# Nanobody variants against a YlxR domain-containing protein

The surface this nanobody covers, on a YlxR domain-containing protein from Clostridia, spans strands, a helix and nearby loops. It is rich in positive charge, with exposed methionines and backbone groups available for hydrogen bonding.

Target sequence: MKAKKVPMRMCLGCQEMKPKKELLRIVKKAHSDDVQVDLTGKISGRGCYVCRNIDCLEKALKSKRIEKALECPLPENLVDIIRKEVVNEQ

Starting nanobody: QLQLVESGGGLVQAGGSLRLSCTASGSTRHMGWFRQGPGKEREFVASIEWSDGTTYYADSVKGRFTISRDNAKNTLYLQMNSLKSEDTAVYYCAAVAVSDEDYNPDHWGKGTRVTVSS

Co-folded model of the target and the binder:
């Protein structure tokens, strides 16, 4: 039995399905207003995915897809932190 | 368990039109269409945010395809006009369920075939 076992997720920037390992998870932590990049994939909370590049993050931010996905607003100071983390993970 | 059932596929001549439907068995946050042409990867076509009706389209279908919904029937529609041979594909309905923790289309229909003849 040979099945494809690569988990696929949709990037909120380009809207393409990609292997999960090519994406960064952005998570709103459970029971918290804290939003961060989830480098482990294990942080509990509402999550969404973007490609590991700034272009896809900016598309997702501009379209408000991240705010809709996490069901919370993203103040600019938090967005700046997320931008820095995405750049570091390119 | 969220179930998605597509219908409306078929054979149509280039320049023609088809309407696809997808009925969901439960509540969703987001629904959309992906397609897979012969020998190609599955690609995004269009989607709609269920709560506010915001729509998104792939560049290749803008102006030709219109996504819409009927909240009362839990049904998603894709109106496909000015069809081209490159639109030939199996079209899949996909959804993000209300119960999903991650905002990701984890629920998929079995697909409906669209063939555009030249």
């Amino acid at each position: 039995m040979k099945a494809k076992k690569v988990p696929m997720r949709m990037c909120l920037g380009c809207q393409e399905m990609k292997p999960k390992k090519e994406l960064l998870r952005i998570v709103k932590k459970a029971h918290s207003d804290d939003v961060q990049v989830d480098l482990t994939g294990k942080i509990s909370g509402r999550g969404c995915y973007v490609c590991r590049n700034i272009d896809c993050l900016e598309k997702a931010l501009k379209s408000k897809r991240i705010e809709k996905a996490l069901e919370c607003p993203l103040p600019e100071n938090l967005v700046d932190i997320i931008r820095k983390e995405v750049v570091n993970e390119q | 368990q969220l179930q998605l059932v597509e219908s409306g596929g078929g054979l149509v001549q280039a320049g023609g039109s088809l309407r696809l439907s997808c009925t969901a068995s439960g509540s969703t946050r987001h629904m959309g269409w992906f397609r897979q042409g012969p020998g190609k990867e599955r690609e995004f076509v269009a989607s709609i945010e269920w709560s506010d009706g915001t729509t998104y389209y792939a560049d290749s279908v803008k102006g030709r395809f219109t996504i819409s919904r009927d909240n009362a029937k839990n049904t998603l529609y894709l109106q496909m006009n000015s069809l081209k041979s490159e639109d030939t594909a199996v079209y899949y309905c996909a959804a993000v369920a209300v119960s999903d923790e991650d905002y990701n289309p984890d629920h998929w229909g079995k697909g409906t075939r669209v063939t555009v003849s030249s």

Structures and outcomes alike are computed, not measured, with each effect taken from a comparison of predicted interfaces. Numbering runs sequentially along each chain and follows no antibody scheme. All mutations are in the binder, and each variant is built on and compared with the running best, initially the starting nanobody. Mutations carry forward only where stated.

## The helix and the edges of the site

What happens with Asp52 to Gly plus Tyr56 to Trp?

Prediction: The variant ranks far lower. Gly52 loses the salt bridge to target Lys68, and Trp56 lies against that lysine, whereas tyrosine lay against target Arg65. The lost charge pairing is a plausible cause, though the two effects cannot be separated here.

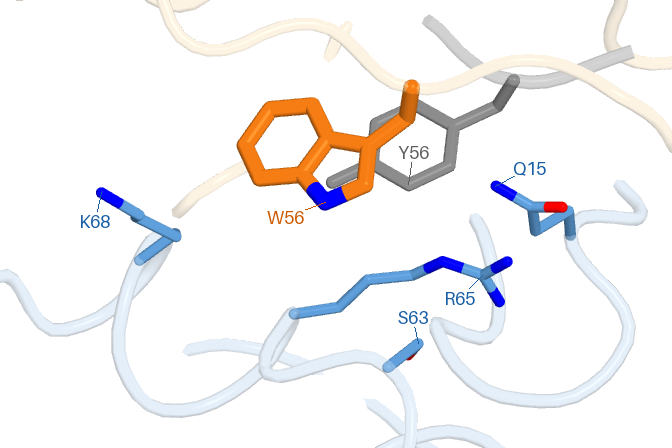
Tyr56 to Trp, with the old side chain gray, the new one orange, and target Gln15, Arg65 and Lys68 blue. Only one of the repeated predictions is pictured each time, with dashes for its possible hydrogen bonds; the text follows the consensus of the predictions, so the two can differ.

How does Arg29 to Lys fare?

Prediction: It is expected to be a much weaker binder. Arg29 forms a salt bridge with target Glu71 and a hydrogen bond to the backbone of target Ala69, despite the like charge of target Arg46 nearby. The variant has no reliable placement, which suggests that positive charge alone cannot replace arginine's reach and branched, hydrogen-bonding tip.

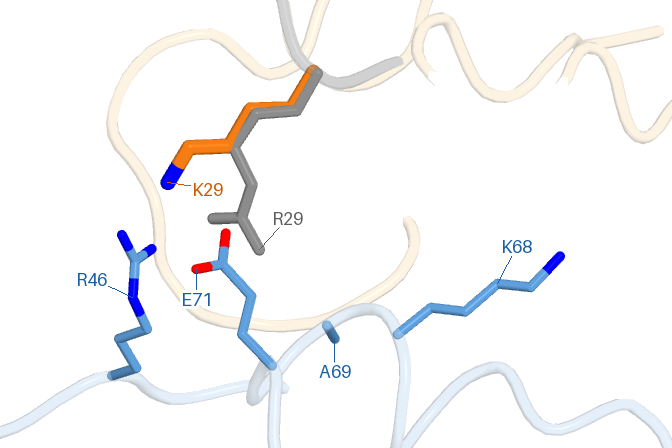
Arg29 to Lys, overlaid on the earlier pose near target Arg46, Ala69 and Glu71.

What does Ser47 to Lys do?

Prediction: It is predicted to be harmless, ranking about the same. Serine only grazes target Gln15, while lysine rests against it and forms a hydrogen bond. Other contacts shift too, but the gains bring no clear advantage, and Ser47 stays.

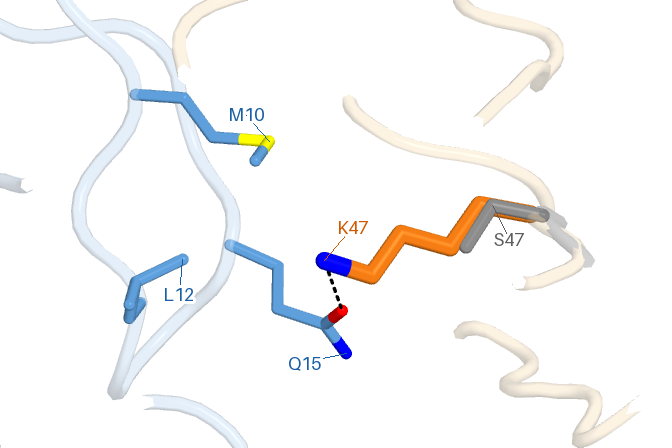
Ser47 to Lys beside target Met10, Leu12 and Gln15.

## Across the strands and helix

What follows from Glu49 to Asp with Asn104 to Tyr?

Prediction: The predicted effect is strongly negative. In the running best, Glu49 touches target Lys68, while Asn104 sits against target Arg9 and hydrogen-bonds to the backbone of target Met10. The variant's placement is uncertain. A bulky ring might crowd the strand, but the shorter acid could also be responsible.

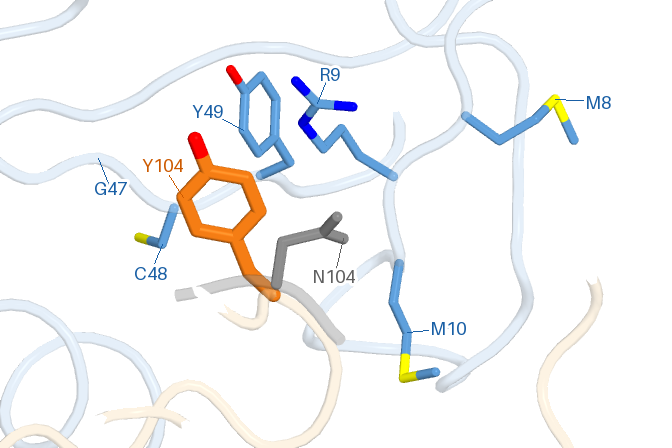
Asn104 to Tyr near target Met8, Arg9 and Met10.

How about Asp52 to Tyr with Tyr103 to Met?

Prediction: This pair ranks far lower. It removes both the acid that pairs with target Lys68 and the ring that covers target Leu12 and Ala69. Either loss could matter, and no dependable complex emerges to show what the replacements do.

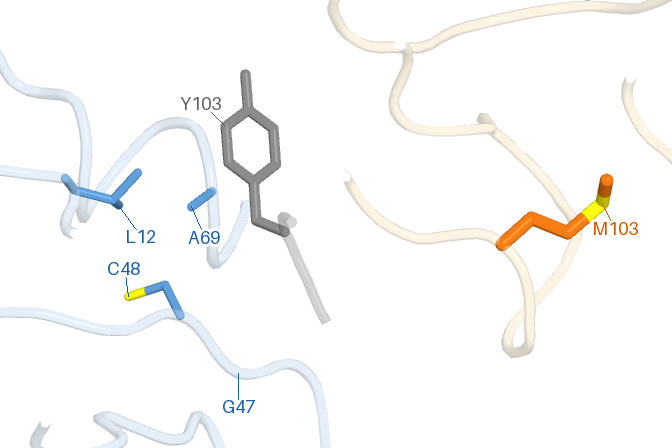
Tyr103 to Met, overlaid on the earlier pose near target Leu12, Gly47 and Ala69.

What is the effect of Arg29 to Tyr?

Prediction: It is predicted to be very harmful. Neutral tyrosine would ease any repulsion from target Arg46, but it cannot form the salt bridge with target Glu71. The attraction seems to matter more, although the variant's own contacts are unresolved.

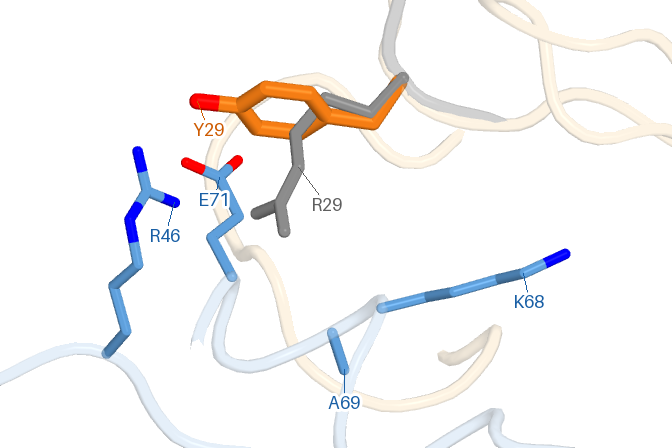
Arg29 to Tyr, overlaid on the earlier pose near target Arg46, Ala69 and Glu71.

What about Arg29 to Leu together with Asp102 to Thr?

Prediction: The modelled interaction gets much weaker. Asp102 forms a salt bridge with target Arg25 and hydrogen bonds to target Tyr49 and the backbone of target Gly47. The mutations remove the charges behind the links to target Glu71 and Arg25, which may explain why the binder finds no convincing position.

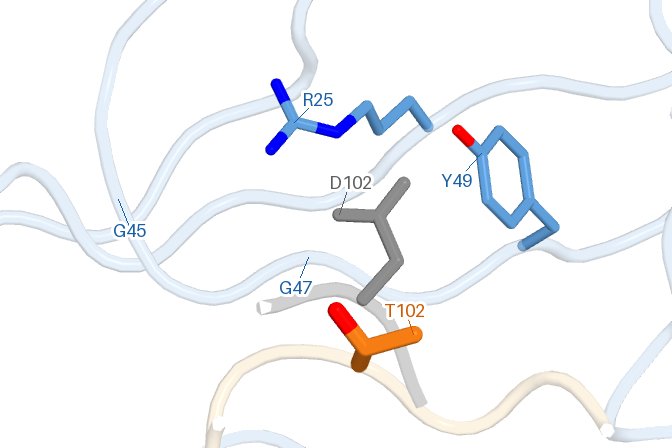
Asp102 to Thr, overlaid on the earlier pose near target Arg25, Gly47 and Tyr49.

How does Asp102 to Ser compare?

Prediction: It ranks far lower. Serine can still form hydrogen bonds, but it is shorter and offers target Arg25 no negative charge. The complex becomes uncertain, suggesting that a small polar group is not enough here.

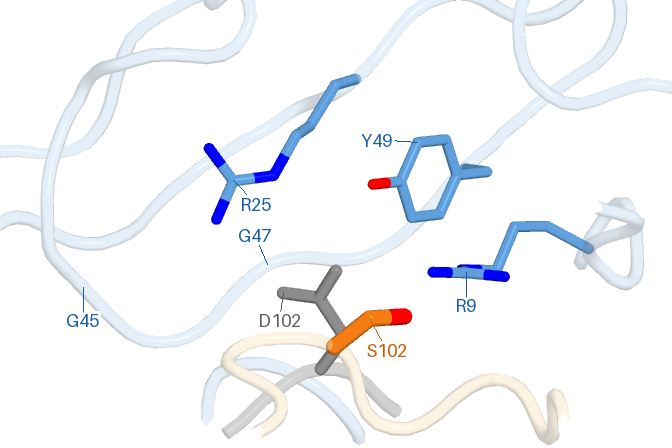
Asp102 to Ser near target Arg25, Gly47 and Tyr49.

What comes of His30 to Arg with Glu49 to Asp?

Prediction: The pair is predicted to be very harmful. His30 has no stable target partner, and Glu49 lies against target Lys68. Extra positive charge near a basic surface could be costly, as could shortening the acid, but there is no trustworthy structure to decide between them.

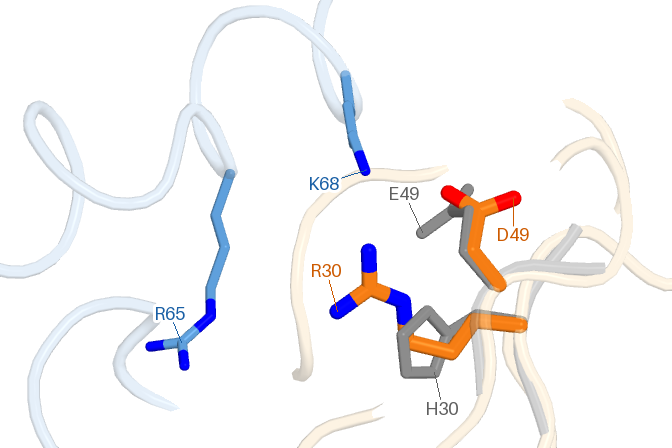
Glu49 to Asp and His30 to Arg, overlaid on the earlier pose with target Arg65 and Lys68.

What does Asp52 to Gly do alone?

Prediction: The variant is expected to be a much weaker binder. It cannot be placed reliably, but glycine necessarily gives up the salt bridge to target Lys68 and may also loosen the loop. This mutation is therefore costly even without Trp56.

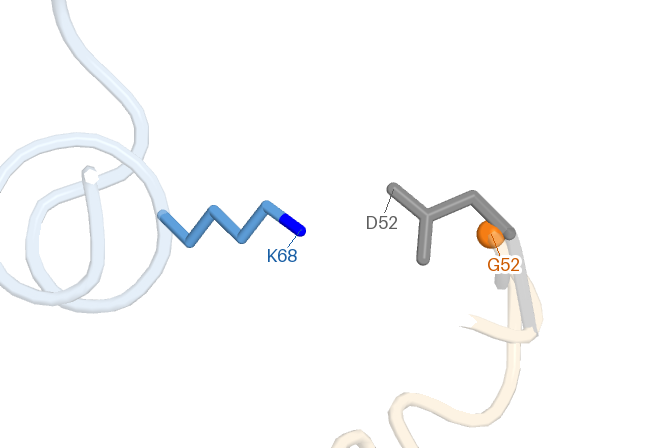
Asp52 to Gly, overlaid on the earlier pose beside target Lys68.

Where does Arg29 to Val with Asn104 to Glu rank?

Prediction: It ranks far lower. Valine cannot replace arginine's salt bridge to target Glu71. Glutamate might in principle pair with target Arg9, but the arrangement is too uncertain to tell, and the loss of Arg29 could account for the result by itself.

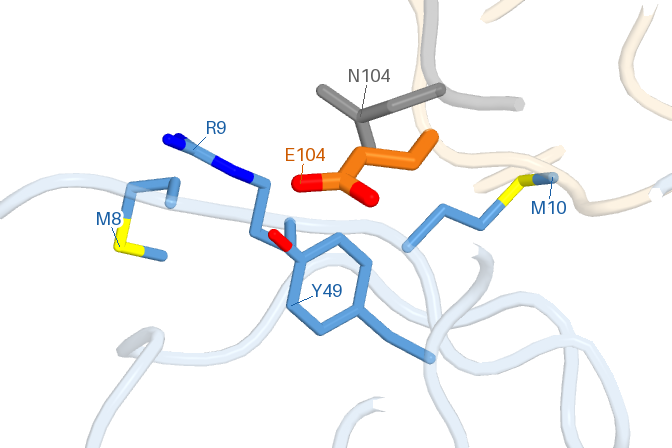
Asn104 to Glu, overlaid on the earlier pose near target Met8, Arg9 and Met10.

## The strand surface and the binder's CDR3 loop

What happens with Asn104 to Ser?

Prediction: The modelled interaction gets stronger, and Ser104 joins the running best. Like asparagine, serine touches target Arg9 and hydrogen-bonds to the backbone of target Met10. Elsewhere, backbone hydrogen bonds appear from binder Phe44 to target Glu16 and from binder Glu101 to target Gly47, while binder Glu49 leaves target Lys68. The smaller side chain may let the loop settle more closely.

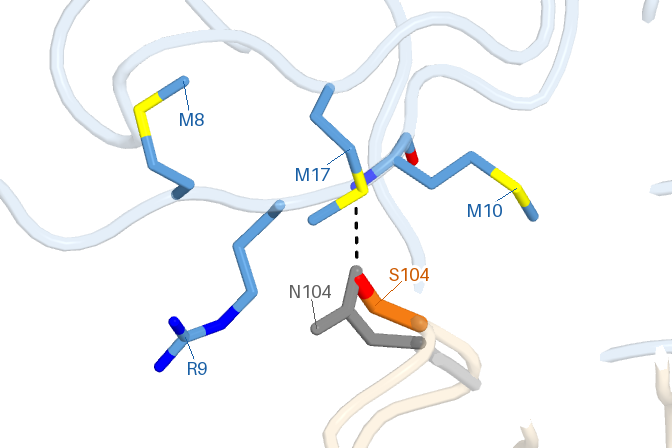
Asn104 to Ser near target Arg9, Met10 and Met17.

How does Asp102 to Glu fare?

Prediction: The predicted effect is strongly negative. Glutamate keeps the links to target Arg25 and Tyr49 but loses contact with target Gly47, and binder Thr54 loses its hydrogen bond to target Lys68. Since the charge is unchanged, the extra length probably disturbs the fit.

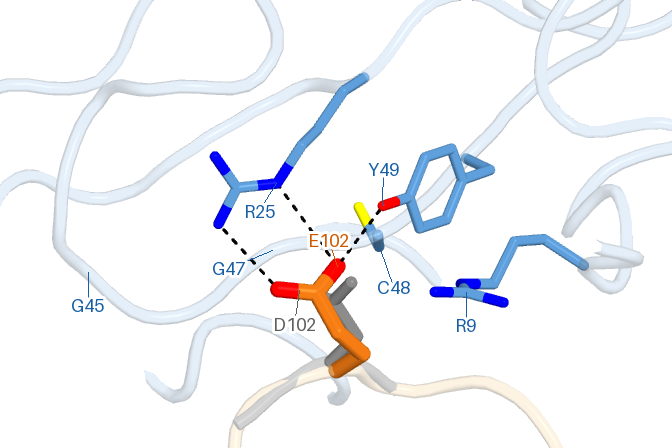
Asp102 to Glu near target Arg25, Gly47 and Tyr49.

What follows from His30 to Met with Asp106 to Gly?

Prediction: The pair is predicted to be helpful, and both mutations carry forward. Met30 nestles against target Met10, adding a nonpolar contact where histidine had no steady partner. Position 106 has no lasting target contact before or after, but glycine could alter the loop's shape, so neither mutation earns sole credit.

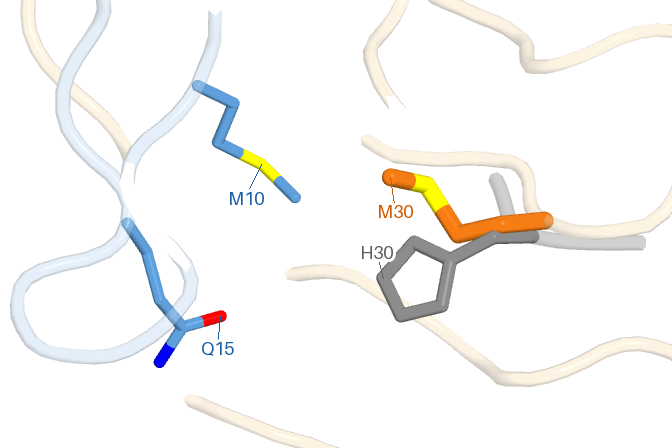
His30 to Met beside target Met10 and Gln15.

What is the effect of Asp102 to Tyr?

Prediction: The variant ranks far lower. A large neutral ring replaces the compact acid that pairs with target Arg25, and the binder's position becomes unclear. Together with the serine and glutamate results, this suggests that both charge and size matter here.

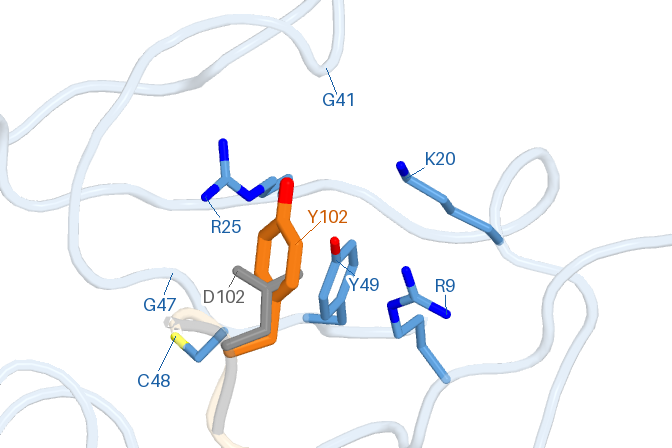
Asp102 to Tyr, overlaid on the earlier pose near target Arg25, Gly47 and Tyr49.

What does Tyr103 to Phe do?

Prediction: The predicted effect is about neutral, and Tyr103 stays. Both rings cover target Met10, Leu12 and Ala69, and both residues hydrogen-bond to target Gly47, backbone to backbone. The hydroxyl appears dispensable. Binder Glu49 also gains a salt bridge to target Lys68, without a clear net benefit.

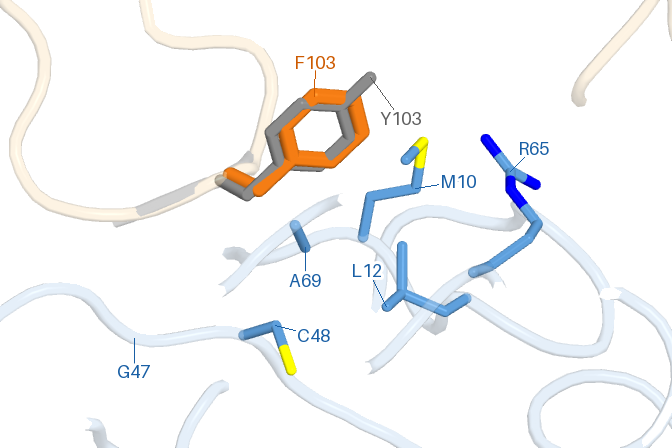
Tyr103 to Phe near target Met10, Leu12, Gly47 and Ala69.

## The whole interface

The best design overall carries His30 to Met, Asn104 to Ser and Asp106 to Gly. It ranks far higher than the start, and its interface is predicted with confidence.

Final sequence: QLQLVESGGGLVQAGGSLRLSCTASGSTRMMGWFRQGPGKEREFVASIEWSDGTTYYADSVKGRFTISRDNAKNTLYLQMNSLKSEDTAVYYCAAVAVSDEDYSPGHWGKGTRVTVSS

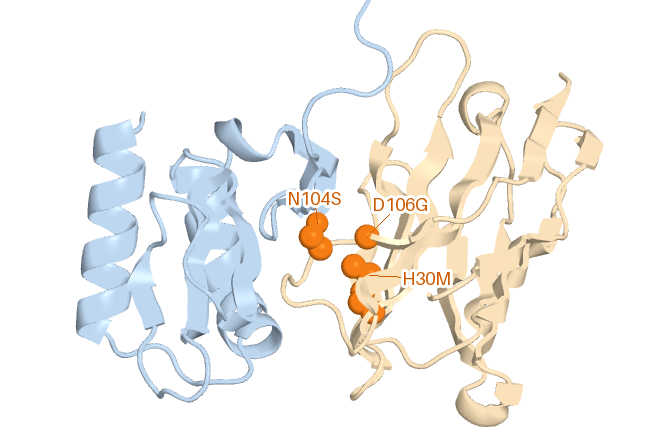
The final complex, with the target pale blue, the binder pale orange and side chains that differ from the start as orange spheres.

The predictions favor three well-matched charges on the binder: Arg29 for target Glu71, Asp52 for target Lys68, and Asp102 for target Arg25. Around these, they favor a small polar serine at 104 and accept either tyrosine or phenylalanine at 103. Met30, tested only together with Gly106, adds to the nonpolar cover that binder Phe34, Pro105 and Trp108 give the patch formed by target Met10 and Met17.

They argue against removing any of the three charges, and against assuming that a similar residue will serve. Even lysine at 29 and glutamate at 102 are predicted to weaken binding greatly, so this target appears to want each charge on a side chain of a particular length and shape.